# Mutations in an antibody Fv modelled against PTS ascorbate transporter subunit IIB

The binder, an antibody Fv, covered a surface of the bacterial PTS ascorbate transporter subunit IIB formed by a glycine-rich loop, the helix following it, and neighbouring loops and helices. Every structure and binding outcome described here was computed, not measured.

Target sequence: MKILTVCGLGMGSSLILKMNVEAVLKQHGIQASVEHMDVSSAASANADVVITNAELVDNLKHLSCPVVVVNNYIDNAEITAALTQAKILPAGEPS

Starting Fv: VH: QVQLVQSGAEVKKPGSSVKVSCKASGGTFKYLYISWVRQAPGQGLEWMGGIIVIVGEANYAQKFQGRVTITADESSAYMELSSLRSEDTAVYYCATFELYTSREALEYWGQGTLVTVSS VL: DIQMTQSPSTLSASVGDRVTITCRASQNILFFLAWYQQKPGKAPNLLIYKASTLHTGVPSRFSGSGSGTEFTLTISSLQPDDLATYYCQQNSEIRTFGQGTKVEVK

In silico complex, binder last:
Amino acid sequence: MKILTVCGLGMGSSLILKMNVEAVLKQHGIQASVEHMDVSSAASANADVVITNAELVDNLKHLSCPVVVVNNYIDNAEITAALTQAKILPAGEPS
Amino acid sequence: QVQLVQSGAEVKKPGSSVKVSCKASGGTFKYLYISWVRQAPGQGLEWMGGIIVIVGEANYAQKFQGRVTITADESSAYMELSSLRSEDTAVYYCATFELYTSREALEYWGQGTLVTVSS
Amino acid sequence: DIQMTQSPSTLSASVGDRVTITCRASQNILFFLAWYQQKPGKAPNLLIYKASTLHTGVPSRFSGSGSGTEFTLTISSLQPDDLATYYCQQNSEIRTFGQGTKVEVK
Repeated sequence: MKILTVCGLGMGSSLILKMNVEAVLKQHGIQASVEHMDVSSAASANADVVITNAELVDNLKHLSCPVVVVNNYIDNAEITAALTQAKILPAGEPS
Repeated sequence: QVQLVQSGAEVKKPGSSVKVSCKASGGTFKYLYISWVRQAPGQGLEWMGGIIVIVGEANYAQKFQGRVTITADESSAYMELSSLRSEDTAVYYCATFELYTSREALEYWGQGTLVTVSS
Repeated sequence: DIQMTQSPSTLSASVGDRVTITCRASQNILFFLAWYQQKPGKAPNLLIYKASTLHTGVPSRFSGSGSGTEFTLTISSLQPDDLATYYCQQNSEIRTFGQGTKVEVK
């Protein structure tokens, strides 16, 4: 499984998102490759899921994989919700 | 919310080096991207370089590659400019944004540090 | 490095005038452009980021537009407090400023 975190031309923000996505995946025992890149590089990349902010979604609509939104790159609850929406993490149901 | 306080003015001779500090408070330092920007008297703004604090990775404008070194410790960033010339006389600013906001623009600025290079 | 070209270099206008400053990038930067205002003796202040988003506390008479390689800062009704030099900056990994536009009130 390959996840891309995407920011604009200043790649520092996608690195923060990548690091926190990796931490959330590790907490849940999920194996995935997480790479960060800018929006221009992401246009030609293959990935199973792209995670980006709301402002870049329109630049990534041509991708065939799901594009999910995280706006606060250090909010682990928002990141967990995005990974659940992308079906990388299981939806939590009370048992 | 982030506040940047820079070290004081410097007078330097040609050929020497200067190291300007920039202390950050009011945020989480490791999540900062910190740039250094200079302005010679009567001139425009000139971006010198910047550092992603959490990884310690710095990038530099081509003009300054090889003469400038940008580093950070627990709460401060530093810019060192070597082989000083009279043309390096300028006000040097540090400026920052919080990486997690994805703004990419320099939201918070230090007060500036005058560096004068004279013989 | 990406070159940023502002025009005009100096602009004279009357209070109440609509002022337009343009900025051109040497290559496509999408919407990753910021505008700054600098008054004499002061550090720059952020006005607009991501081409068109107004920074907190900036008066609504300021607006930004454009994408790709051409961008515009507009002051809808110039005020005396708007006497300053204005800079665009592209926000890639290697950032660059335009040369600046000095706005004077006649």

Residues are numbered sequentially along each chain, not by an antibody scheme. At the start, the heavy chain lay over target G12, S13, L15, I16, M19 and I74, and the light chain over target G8, L9, V39, E55 and L56. Each mutant was compared with its parent, the best design up to that point.

## 1. Heavy-chain Y100D and light-chain F32L

The predicted effect of heavy-chain Y100D with light-chain F32L on binding was negative. In the parent, heavy-chain Y100 rested on target I74, and light-chain F32 covered target G8, L9 and L56. The mutant could not be placed reliably. Aspartate is a poor partner for isoleucine and leucine offers less surface than phenylalanine, so either mutation could have contributed.

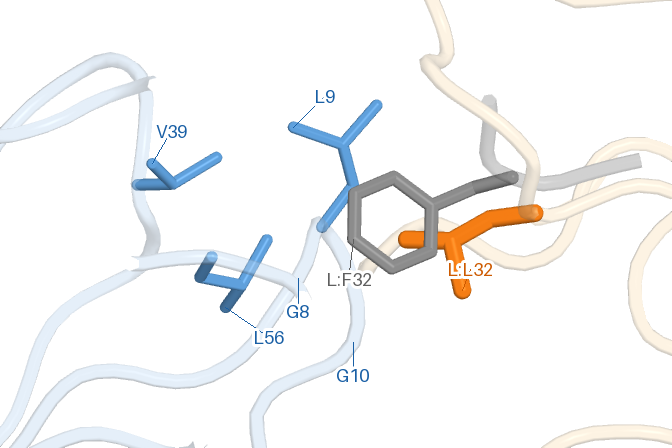
Light-chain F32L near target G8, L9 and L56, with the old side chain gray, the new one orange and target residues blue. In every panel, a dashed line is a polar contact in that particular model; the description keeps to bonds found in a majority of the models.

## 2. Heavy-chain I52K/Y100R

Carrying heavy-chain I52K/Y100R, the binder was predicted to bind worse than the parent. I52, in CDR-H2, had only grazed target G12, while Y100 had met target I74. No dependable binding mode emerged, perhaps because both mutations brought positive charge to a largely nonpolar surface.

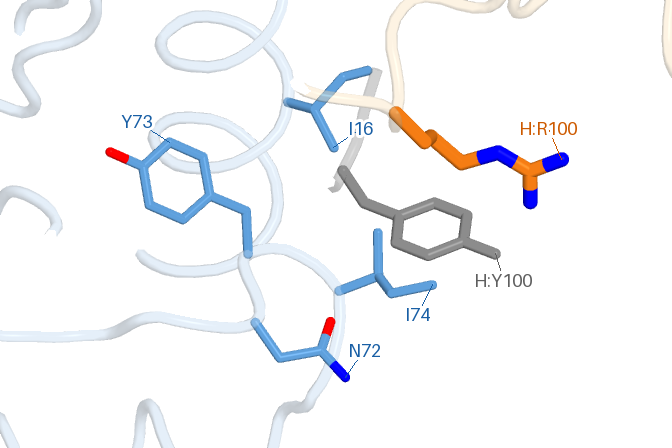
Heavy-chain Y100R near target I16, Y73 and I74.

## 3. Light-chain F31Y/F32G

Introduced into CDR-L1, light-chain F31Y/F32G gave a severely compromised predicted affinity. F31 had lain against target E55 and L56, and F32 against target G8, L9 and L56. The mutant's position was uncertain. Deleting the F32 side chain seemed more disruptive than adding a hydroxyl to F31, but the two were not separated.

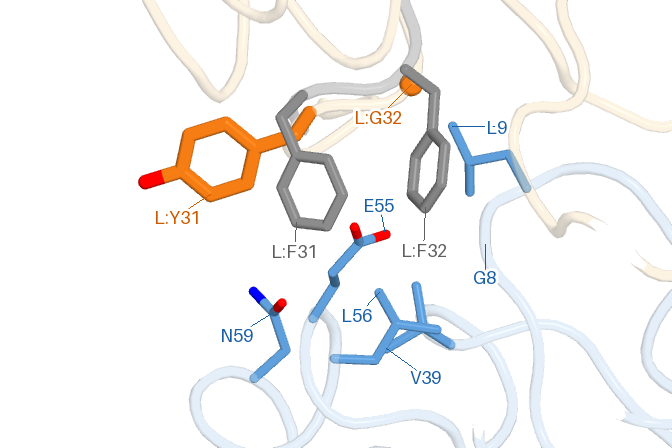
Light-chain F31Y/F32G near target G8, L9, E55 and L56.

## 4. Heavy-chain Y100W/S102L

With heavy-chain Y100W/S102L, the modelled association seemed to hold. W100 kept the contact with target I74, suggesting that another aromatic ring could serve there. L102 settled against target N53 and Y73, where serine had only brushed N53, E55 and Y73. The closer contact brought no evident net benefit, and the parent was retained.

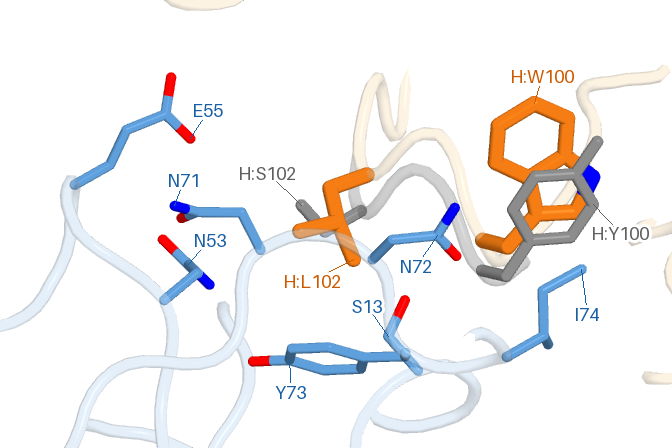
Heavy-chain Y100W/S102L near target N53, E55, Y73 and I74.

## 5. Heavy-chain F97R/E98P

Heavy-chain F97R/E98P improved predicted affinity for the target. Neither original CDR-H3 residue had made a steady contact. R97 formed a hydrogen bond to target S13, while P98 stayed off the target. New hydrogen bonds also joined the heavy-chain L99 backbone to target S13, and heavy-chain S102 to target E55. Arginine supplied a long-reaching donor and proline may have stiffened the loop, though their shares were unresolved. This mutant became the parent.

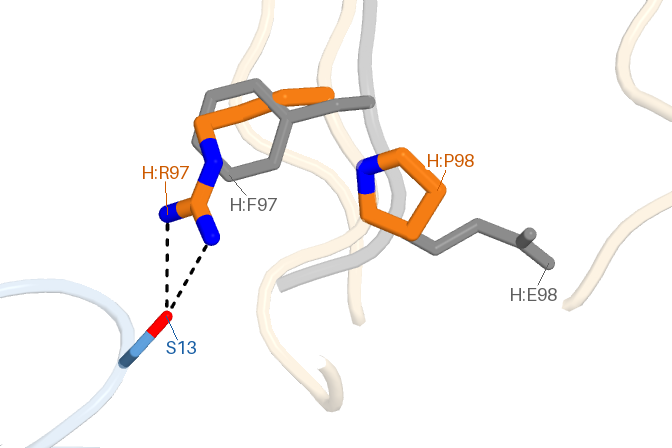
Heavy-chain F97R/E98P near target S13.

## 6. Heavy-chain Y31F and light-chain N91S

Heavy-chain Y31F with light-chain N91S had a negative effect on predicted binding. Heavy-chain F31 lay against target I16 and I74 just as tyrosine had. Light-chain S91 skimmed target L9, whereas asparagine had lacked a steady contact. These contacts did not explain the decline.

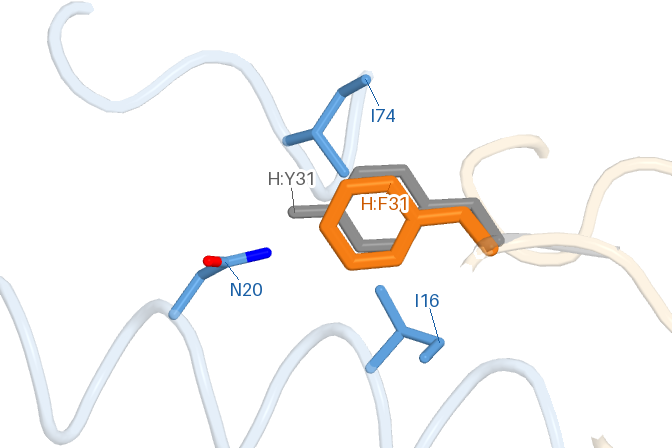
Heavy-chain Y31F near target I16, N20 and I74.

## 7. Heavy-chain L99R and light-chain E93M

Carrying heavy-chain L99R and light-chain E93M, the binder was expected to bind far worse than the parent. Heavy-chain L99 had nestled against target G12, S13 and I16. Light-chain E93 had contacted target G10 and hydrogen-bonded to the M11 backbone. The mutant had no reliable placement. Arginine probably fitted the leucine site poorly, and methionine could not replace a carboxylate as a hydrogen-bond acceptor.

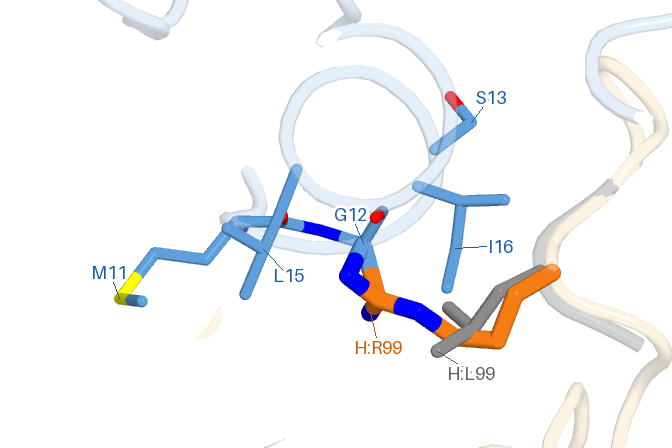
Heavy-chain L99R near target G12, S13 and I16.

## 8. Heavy-chain R97Y and light-chain N91Y

Introduced together, heavy-chain R97Y and light-chain N91Y sharply compromised computed affinity. Heavy-chain R97 had bonded to target S13, while light-chain N91 had no stable contact. The complex could not be modelled with confidence. Because the starting design had accommodated an aromatic ring at heavy-chain 97, crowding by light-chain Y91 may have added to the loss of arginine.

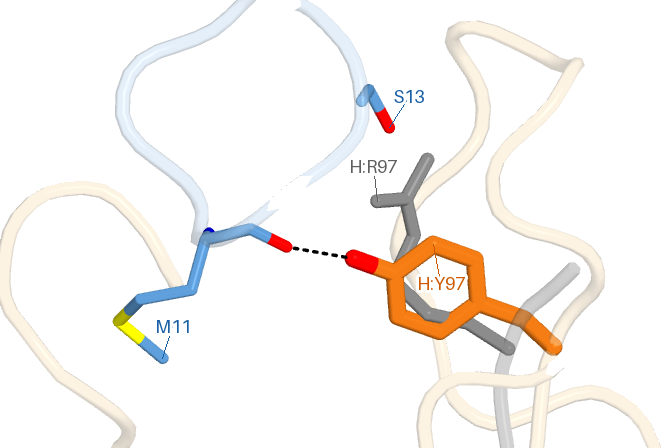
Heavy-chain R97Y near target M11 and S13.

## 9. Heavy-chain Y100P/S102Y

With heavy-chain Y100P/S102Y, the predicted association seemed to deteriorate greatly. Y100 had contacted target I74 and shared a backbone hydrogen bond with target Y73. S102 had touched target N53 and bonded to E55. No trustworthy pose was found. Proline removes both the aromatic ring and the backbone NH, and tyrosine may have been too bulky at 102.

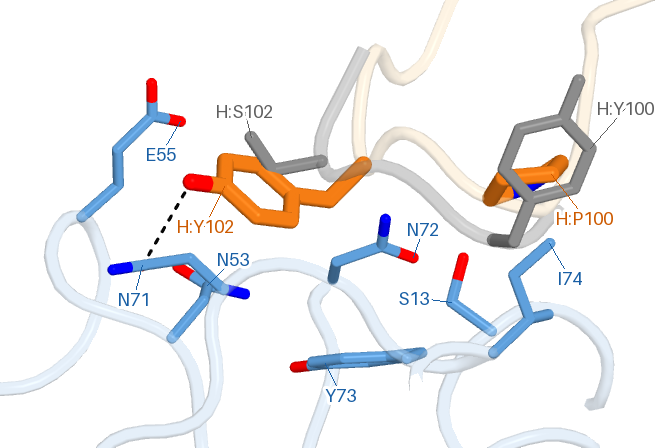
Heavy-chain Y100P/S102Y near target N53, E55, Y73 and I74.

## 10. Heavy-chain Y31A/Y100Q

Heavy-chain Y31A/Y100Q greatly weakened predicted affinity. Both tyrosines had rested on target I74, with Y31 also reaching target I16. The mutant's binding mode was left unresolved. A methyl group and a polar amide were presumably inadequate cover for these isoleucines.

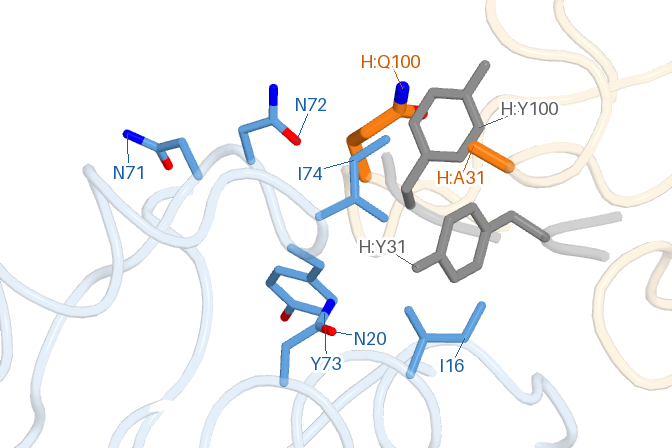
Heavy-chain Y31A/Y100Q near target I16, Y73 and I74.

## 11. Heavy-chain F29Y and light-chain N91D

The effect of heavy-chain F29Y with light-chain N91D on computed binding was positive. Heavy-chain position 29 made no steady target contact before or after. Light-chain D91 came lightly against target L9 and G10, and heavy-chain V55 gained a contact with target M19. Such modest changes left the cause unclear, although a small shift in how the Fv sat was possible. Both mutations passed into the new parent.

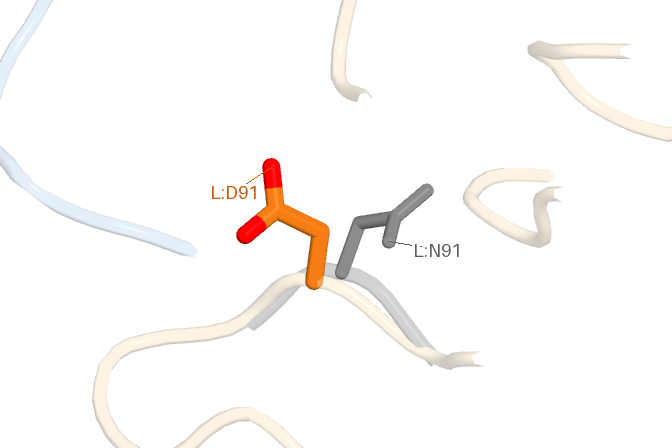
Light-chain N91D, with no target residue close enough to be drawn.

## 12. Heavy-chain L99F and light-chain F32L

Carrying heavy-chain L99F and light-chain F32L, the binder was modelled to bind much worse than the parent. The original residues had covered target G12, S13 and I16, and target G8, L9 and L56, respectively. The mutant could not be positioned with certainty. Both replacements were hydrophobic, suggesting that shape mattered at one or both sites.

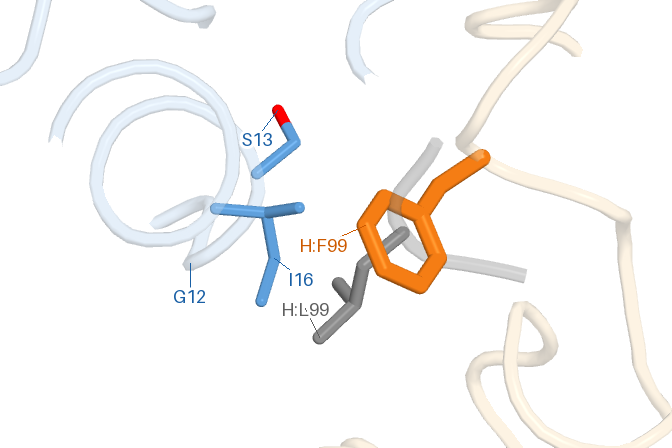
Heavy-chain L99F near target G12, S13 and I16.

## 13. Heavy-chain L99G and light-chain L30I

Introduced into the binder, heavy-chain L99G and light-chain L30I gave a much lower predicted affinity. Heavy-chain G99 kept the backbone hydrogen bond to target S13 but lost leucine's packing. Light-chain I30 grazed target V39 and N59 as before, and now also L9. Heavy-chain V55 lost target M19, and light-chain E93 lost its bond to target M11. The gap left by glycine was the likelier cause.

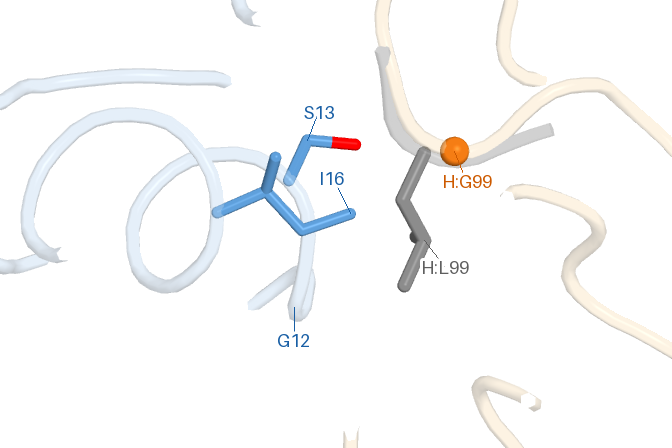
Heavy-chain L99G near target G12, S13 and I16.

## 14. Heavy-chain L99A/E107K

With heavy-chain L99A/E107K, the computed association seemed to deteriorate steeply. A99 only skimmed target S13, I16 and Y73, and the backbone bond to S13 disappeared. Heavy-chain R97 also lost target S13, and V55 lost target M19. Alanine was probably too short to fill the site. Position 107 had no steady contact with either residue, though its charge reversal could have affected the loop.

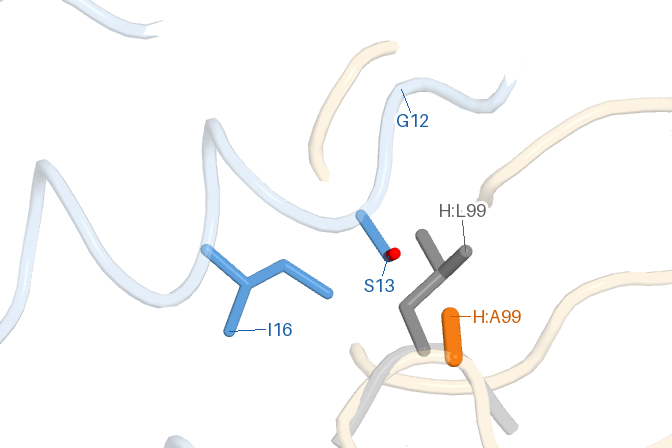
Heavy-chain L99A near target G12, S13 and I16.

## 15. Heavy-chain L106F and light-chain L30I

Heavy-chain L106F with light-chain L30I improved modelled affinity. Light-chain I30 sat firmly against target V39, which leucine had only brushed, a plausible fit between branched aliphatic side chains. Heavy-chain position 106 remained off the target, so any contribution was presumably indirect. Neither mutation was tested alone, but the result pointed further to L99G as the liability in mutant 13. This mutant replaced the parent.

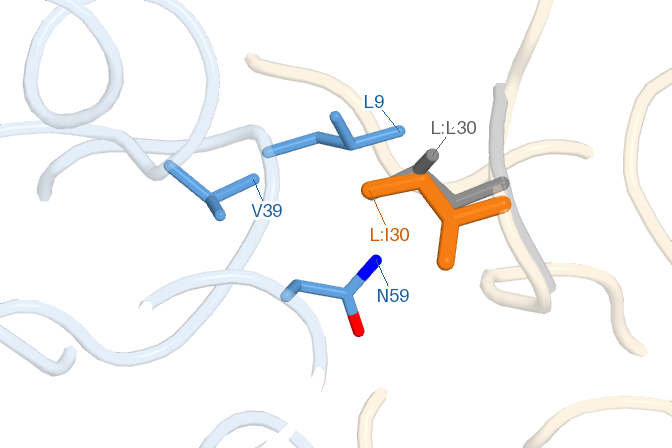
Light-chain L30I near target L9, V39 and N59.

## 16. Light-chain D91G/S92I

The predicted effect of light-chain D91G/S92I on binding was strongly negative. G91 kept a faint contact with target L9 but none with G10. I92 lay against target L9, as serine had, and added a backbone hydrogen bond with G10. Heavy-chain I52 gained contact with target G12, and heavy-chain S102 bonded to target E55. However, light-chain F31 lost target L56, and light-chain E93 lost its bond to target M11. A rearranged CDR-L3 may have traded valuable contacts for less useful ones.

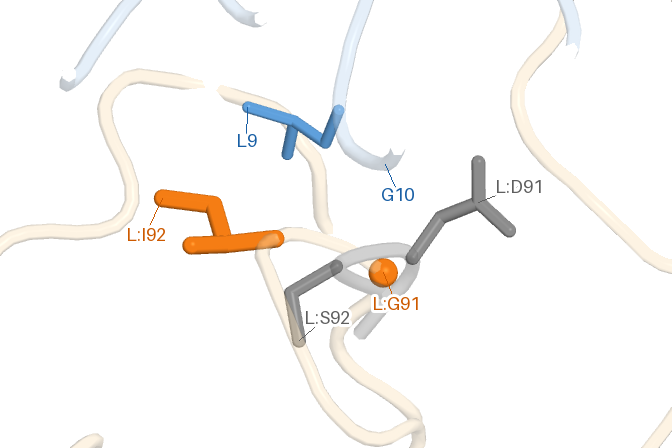
Light-chain D91G/S92I near target L9 and G10.

## The final design and what the predictions favored

The best design was mutant 15, carrying heavy-chain F29Y/F97R/E98P/L106F and light-chain L30I/N91D. It was predicted to bind far better than the starting Fv, with a confidently modelled interface.

Final Fv: VH: QVQLVQSGAEVKKPGSSVKVSCKASGGTYKYLYISWVRQAPGQGLEWMGGIIVIVGEANYAQKFQGRVTITADESSAYMELSSLRSEDTAVYYCATRPLYTSREAFEYWGQGTLVTVSS VL: DIQMTQSPSTLSASVGDRVTITCRASQNIIFFLAWYQQKPGKAPNLLIYKASTLHTGVPSRFSGSGSGTEFTLTISSLQPDDLATYYCQQDSEIRTFGQGTKVEVK

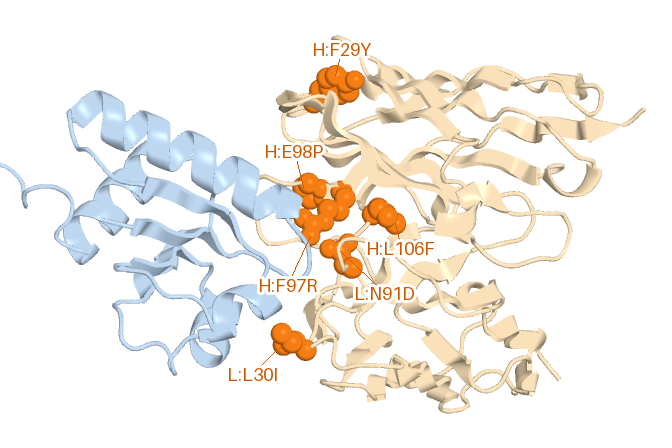
The final complex, with the target pale blue, the binder pale orange and side chains that differ from the start as orange spheres.

Because mutations came in pairs, preferences at single positions remained inferences. In the heavy chain, the predictions favored leucine at 99 against target G12, S13 and I16, with arginine at 97 bonding to S13, introduced alongside proline at 98. They also favored aromatic cover for target I74, with tyrosine at 31 and tyrosine or possibly tryptophan at 100. Heavy-chain I54 and V55, never mutated, covered target L15 and M19.

In the light chain, the favored arrangement placed phenylalanines at 31 and 32 over target L56 and its surroundings, isoleucine at 30 against V39, and I29 and S92 against L9. Light-chain E93 bonded to the target M11 backbone, and K50 formed a salt bridge with target E55. Aspartate at light-chain 91 accompanied a predicted gain, whereas serine, tyrosine and glycine accompanied losses.

The predictions argued against shrinking, enlarging or charging heavy-chain L99, putting nonaromatic residues at heavy-chain 100, trimming light-chain F32, and gaining new contacts at the expense of those with target L56 and M11.